# Reading a nanobody interface on a BppU domain protein

The target is a BppU N-terminal domain-containing protein from Streptosporangiaceae, and the sequence shown may be just one domain of it. The site is a patch of β-strands and adjoining loops, offering exposed backbone as well as hydrophobic and charged side chains.

Target sequence: MAGIYRLKIDQGSTVKRALRWLRNGVPVDLTGAKARMEIRTSAGGTLLHRLDTINGGLVLGGTDGTIQILIPAAASTAWGTLQGVYDLEVIFPDETVTRLIQGTVAISAEVTTGE

Starting nanobody: EVQLLESGGGLVQAGDSLRLSCAASGRTISRYDMGWFRQAPGKEREFVAAILVINGDTYYADSVKGRFTISRDNAKNTVYLQMNSLKPEDTAIYYCAAASDIIIDPSPRARYFNYWGQGTQVTVSS

In silico complex, binder last:
Amino acid sequence: MAGIYRLKIDQGSTVKRALRWLRNGVPVDLTGAKARMEIRTSAGGTLLHRLDTINGGLVLGGTDGTIQILIPAAASTAWGTLQGVYDLEVIFPDETVTRLIQGTVAISAEVTTGE
Amino acid sequence: EVQLLESGGGLVQAGDSLRLSCAASGRTISRYDMGWFRQAPGKEREFVAAILVINGDTYYADSVKGRFTISRDNAKNTVYLQMNSLKPEDTAIYYCAAASDIIIDPSPRARYFNYWGQGTQVTVSS
Repeated sequence: MAGIYRLKIDQGSTVKRALRWLRNGVPVDLTGAKARMEIRTSAGGTLLHRLDTINGGLVLGGTDGTIQILIPAAASTAWGTLQGVYDLEVIFPDETVTRLIQGTVAISAEVTTGE
Repeated sequence: EVQLLESGGGLVQAGDSLRLSCAASGRTISRYDMGWFRQAPGKEREFVAAILVINGDTYYADSVKGRFTISRDNAKNTVYLQMNSLKPEDTAIYYCAAASDIIIDPSPRARYFNYWGQGTQVTVSS
């Protein structure tokens, strides 16, 4: 039951997207959890990029139930333009895995001189 | 930062309809969860409706389900609240709100919204 979230990125921009996970109005406690987000060409396709709680692309907010997706501008520049799909999974200390969101990701060139 | 301005309030009779508008400036609303809240005199601000970024889902307080509809027009950077079959108990100041955190599995509460309009008065006479 992953939520659909389409992620659109302008190349060379810093990305900060904050999610807040609630259950019955109460923040989900993410203390001790891990998270991972893989961007692929298609479901089951080639891995393009990975964000997680180890490499700093995902930051969890403990008892506040927050998840930040962080892509530095240098990373989106280096990645170039792309179209892909992703999901974001949270792994709890008891090894329960929840796929929280999924969708498309698109990085497009920023047209500053376009006519 | 997003700035929100409500309009469309007024004095109406029970059974009437009104449409509230919330014009946003400064930022596009397509990246924000948007909501409507209301506050009657002497009461706490209460949730009315929300339209979320995740799935585009809409949520309503039980007291307004079937009568009120929230919608968004990204081209006009505007959120609407269509209010049908109005009752005297709908009398309140109605506030538009935006949340910069995208809410998953929502039970929208005022504390999760960090941008607020100044409000528009709706008065429903019996």

All structures and binding outcomes here are computational estimates, and none has been measured. Residues are numbered sequentially along each chain, without an antibody numbering scheme.

At the start, the binder's CDR3 loop pairs with a target strand: I102 and I104 form backbone hydrogen bonds along target A18, R20 and L22. Binder D101 makes a salt bridge with target R20, while binder I103 and Y112 rest against target L22. In CDR2, V53, I54 and N55 meet the target's G3 to Y5 segment. In CDR1, R31 lies against the similarly charged target R17. Each step modifies the working design, meaning the best one so far.

## 1. P106S

Computed binding goes up with P106S. The proline at this CDR3 position has no lasting contact with the target, whereas serine touches target L22 and hydrogen-bonds to the backbone of G25. Binder N55 also gains contact with target G3. A small hydrogen-bond donor plausibly suits this loop better than proline, which cannot donate. The substitution enters the working design.

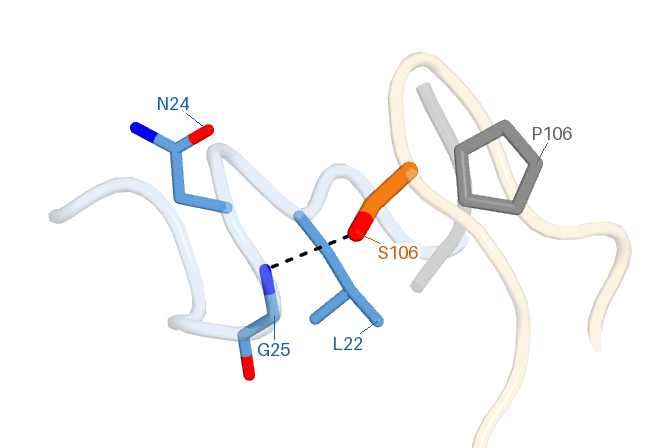
P106S beside target L22, N24 and G25, with the old side chain gray, the new one orange and target residues blue. Only one of the repeated predictions is pictured each time, with dashes for its possible hydrogen bonds; the text counts only contacts that most of the models share.

## 2. D101F + I102Y

D101F + I102Y ranks far worse. Beforehand, binder D101 pairs with target R20, and I102 fits against target Y5 and L19. The variant cannot be placed reliably, so its contacts are unknown. Extra bulk on the paired strand may disturb the fit, but neither substitution can be blamed individually. Both are dropped.

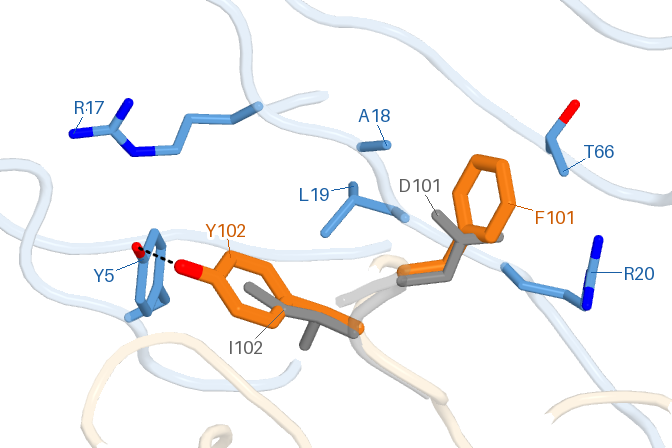
D101F + I102Y with target Y5, R17, A18, L19, R20 and T66.

## 3. D101Y + I104V

D101Y + I104V is predicted to improve binding. Tyrosine gives up the salt bridge and spreads across target A18, L19, R20 and T66. Valine preserves the backbone bonds and the contacts with target L19, W21 and L100, adding target I101. Elsewhere, binder R109 gains a hydrogen bond to the backbone of target N24, and binder I103 loses touch with target R20.

Broader surface contact may outweigh the lost charge pair, although the two contributions cannot be separated. Both substitutions are carried forward. The fit of a ring at 101 also makes I102Y the likelier suspect in step 2.

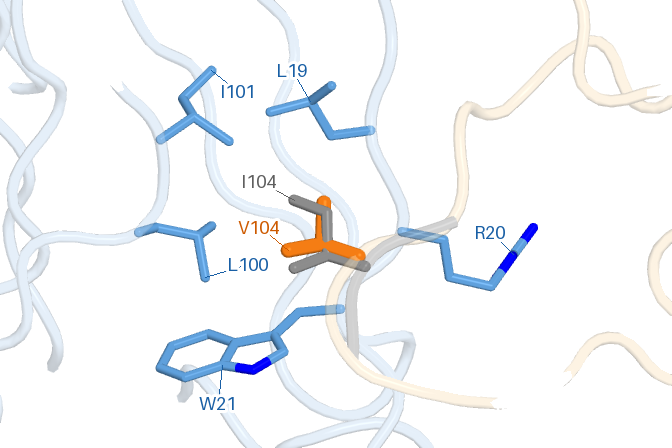
I104V among target L19, R20, W21, L100 and I101.

## 4. R31K + I54W

With R31K + I54W, computed binding drops steeply. In the working design, binder R31 meets target R17, and binder I54 sits against target G3 and Y5. No dependable binding arrangement emerges for the variant. Lysine keeps the charge at 31, so crowding by tryptophan is a reasonable guess, though the pair does not isolate it. Neither is kept.

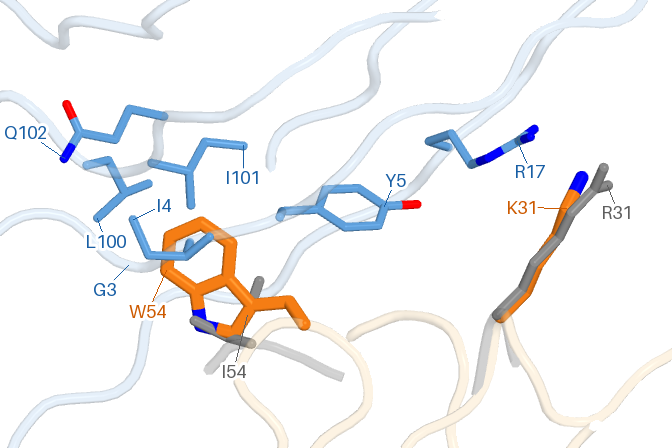
R31K + I54W laid onto the earlier design's pose, near target G3, Y5, R17 and I101.

## 5. I102L

I102L ranks better. Leucine retains the backbone bonds to target A18 and R20 and the contact with Y5, but lets go of L19. Around it, binder I54 reaches target I101, binder D105 settles against target W21, and binder Y101 gains a hydrogen bond to target Q68 while leaving R20.

Moving the side-chain branch one carbon outward may let the surrounding interface seat more comfortably. I102L joins the working design.

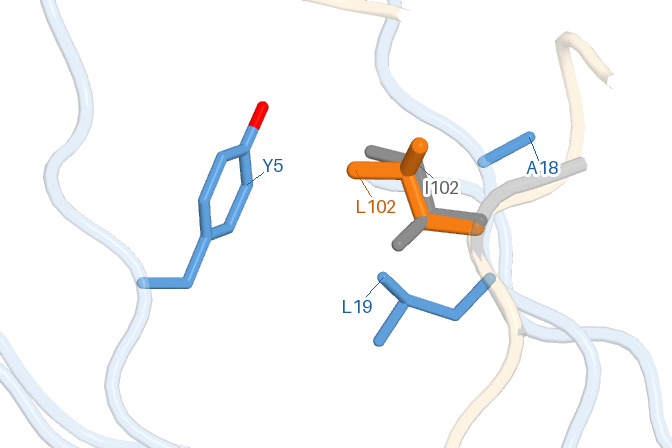
I102L next to target Y5, A18 and L19.

## 6. Y112G

Y112G is predicted to impair binding severely. This CDR3 tyrosine covers target R20 and L22, and glycine maintains no contact in its place. Binder R31 also loses contact with target R17. Binder Y101 and L102 pick up target R20 and L19, respectively, without rescuing the result. Losing the ring probably matters, and glycine may also loosen the loop. Tyrosine stays.

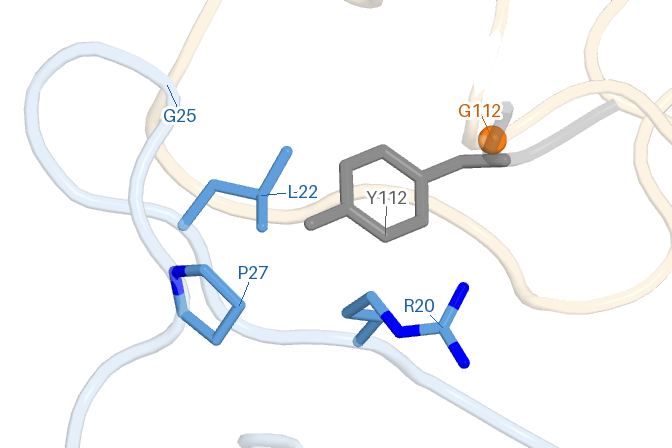
Y112G with target R20, L22, G25 and P27.

## 7. R109N

R109N leaves computed binding about the same. The CDR3 arginine leans on target G25, while the shorter asparagine only grazes it. Neither that contact nor the positive charge appears to contribute much. The working design retains arginine.

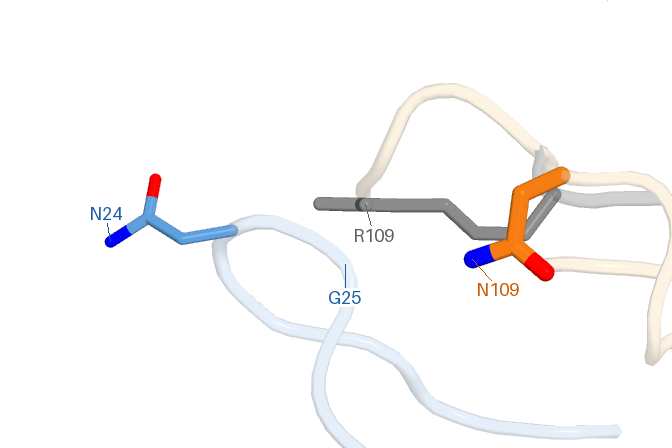
R109N near target N24 and G25.

## 8. S107R

The ranking is essentially unchanged by S107R. Serine at this CDR3 position brushes target L22 and G25, and arginine makes only a glancing contact with L22. The position seems peripheral enough to accept a long, charged side chain without benefiting from it. The substitution is not adopted.

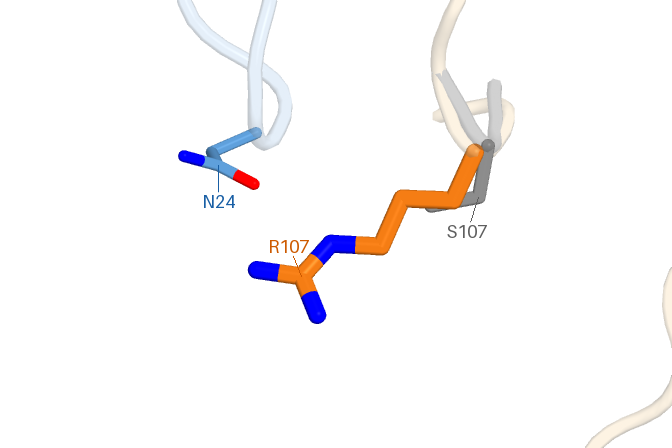
S107R near target N24.

## 9. Y112V

Computed binding falls sharply with Y112V. Valine fails to maintain the ring's contacts with target R20 and L22. As with glycine, binder Y101 and L102 gain target R20 and L19. Meanwhile, binder I54 loses target I101, binder Y101 loses its bond to target Q68, and binder D105 no longer nestles against target W21.

Because valine also fares badly, glycine's flexibility is unlikely to be the whole explanation for step 6. Reach or ring shape seems important, and tyrosine remains.

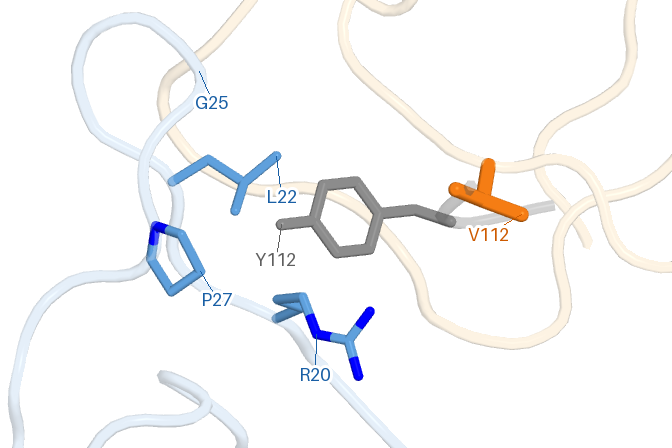
Y112V with target R20, L22, G25 and P27.

## 10. D105E + Y112H

D105E + Y112H ranks about level with the working design. In CDR3, glutamate keeps aspartate's contact and hydrogen bond with target W21 and adds a salt bridge to target R23. Histidine covers target R20 and L22 as tyrosine does. Binder S106 also gains hydrogen bonding to the backbone of target L22.

This supports the idea that 112 needs a ring, although a gain from one substitution could mask a cost from the other. The added bonds bring no net advantage, and the pair is set aside.

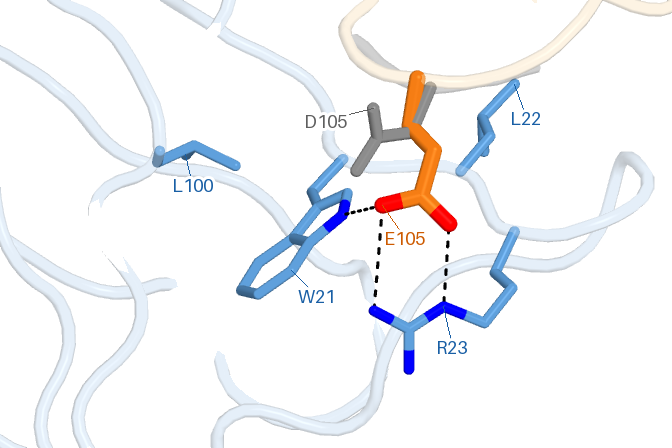
D105E beside target W21, L22, R23 and L100.

## 11. I54R

I54R ranks far worse. The CDR2 isoleucine occupies a largely nonpolar spot formed by target G3, Y5 and I101, and with arginine the complex cannot be modelled reliably. A long, charged side chain probably fits poorly here. Together with step 4, this suggests a preference for a compact hydrophobic residue. Isoleucine is retained.

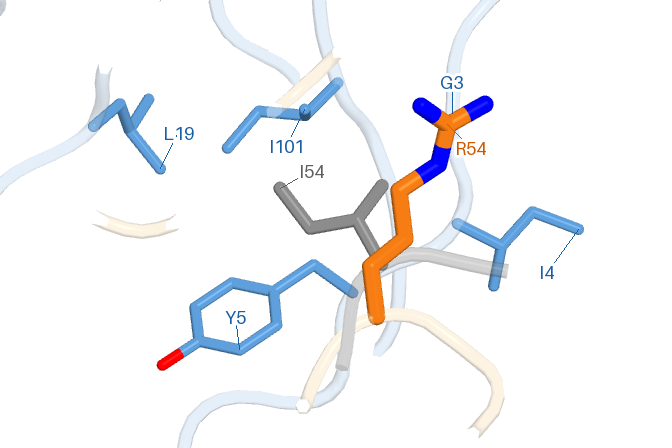
I54R with target G3, I4, Y5, L19 and I101.

## 12. S107R + R109N

Combining S107R + R109N makes little difference to computed binding. Arginine at 107 skims target L22, where serine skims both L22 and G25, and position 109 loses its contact with target G25. The result agrees with the single substitutions and gives no sign of cooperation. The working design is unchanged.

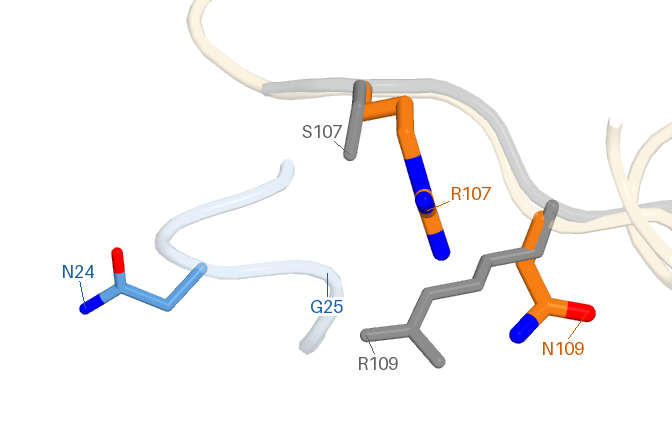
S107R + R109N near target N24 and G25.

## 13. L102A

L102A is predicted to weaken binding greatly. Alanine keeps the backbone bonds to target A18 and R20 but cannot reach Y5. Binder I54 also loses target I101, and binder Y101 loses its bond to target Q68, reversing gains from step 5. Strand pairing alone appears insufficient: the side chain probably has to fill the space beside target Y5. Leucine stays.

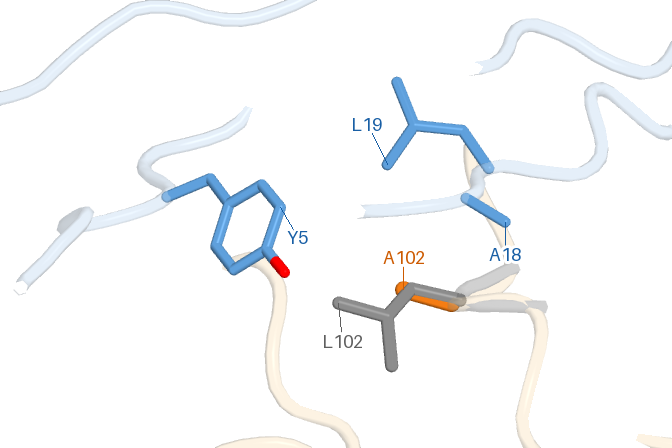
L102A next to target Y5, A18 and L19.

## 14. D105W

Computed binding goes down with D105W. Aspartate touches and hydrogen-bonds to target W21, whereas tryptophan lies against target M1, A2 and G3. Contact with a potentially mobile chain end seems a poor exchange for a specific polar interaction, which both acidic residues can make. The substitution is discarded.

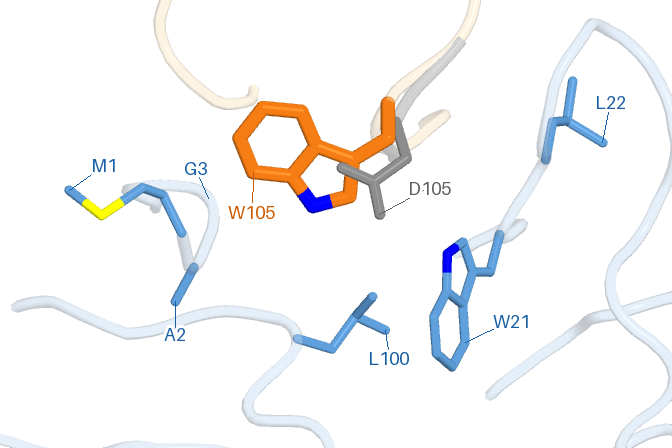
D105W with target M1, A2, G3, W21, L22 and L100.

## 15. R31K + Y101S

R31K + Y101S ranks worse. Lysine remains near the positive charge of target R17 but loses arginine's close contact with it. Serine touches only target A18, giving up tyrosine's contacts with L19 and T66 and its hydrogen bond to Q68. The smaller footprint at 101 is a plausible cause, though R31K may share responsibility. Neither is carried forward.

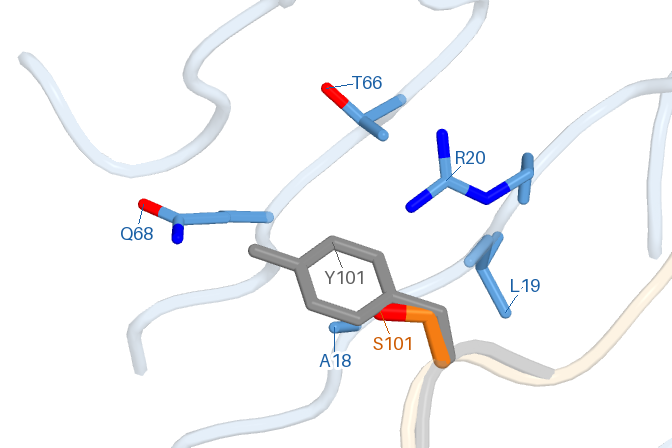
Y101S with target A18, L19, R20, T66 and Q68.

## 16. L102V + S106W

L102V + S106W is predicted to impair binding. Valine preserves the backbone pairing but touches target L19 instead of Y5. Tryptophan finds no stable partner, forfeiting serine's contacts with target L22 and R23 and its bond to the G25 backbone.

Binder I54, N55 and Y101 lose their links to target I101, G3 and Q68, respectively. New links from binder Y101, D105 and Y112 to target R20, L22 and G25 do not compensate. Either substitution could account for the decline, and both are dropped.

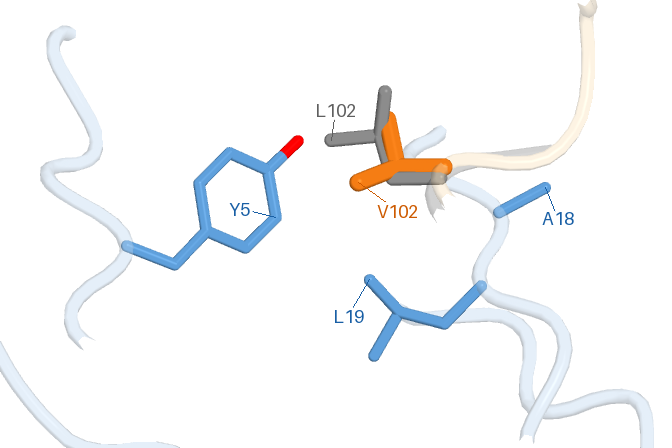
L102V next to target Y5, A18 and L19.

## The resulting design

The best design overall is the one reached in step 5, carrying D101Y + I102L + I104V + P106S. It ranks far better than the starting nanobody, and its interface is predicted with confidence.

Final sequence: EVQLLESGGGLVQAGDSLRLSCAASGRTISRYDMGWFRQAPGKEREFVAAILVINGDTYYADSVKGRFTISRDNAKNTVYLQMNSLKPEDTAIYYCAAASYLIVDSSPRARYFNYWGQGTQVTVSS

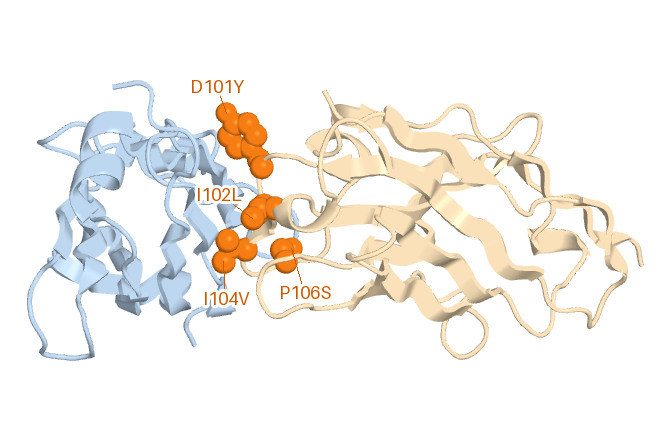
The whole final complex, with the target pale blue, the binder pale orange and side chains that differ from the start as orange spheres.

## What this target wants from a binder

The predictions favor a CDR3 whose backbone pairs with target A18, R20 and L22 through binder positions 102 and 104. Leucine is the best residue tried at 102, where it reaches target Y5. Tyrosine at 101 and valine at 104 are favored as a pair. Small, polar serine suits 106, and an acidic residue at 105 preserves the bond to target W21.

Outside that stretch, the models favor a compact hydrophobic residue at binder 54 and a ring at 112 to cover target R20 and L22. Binder 107 and 109 tolerate the changes tried without gain.

The predictions argue against alanine at 102, glycine or valine at 112, arginine at 54 and tryptophan at 105. Large aromatics at 54, 102 and 106, and serine at 101, also look unfavorable, though that evidence comes only from paired substitutions.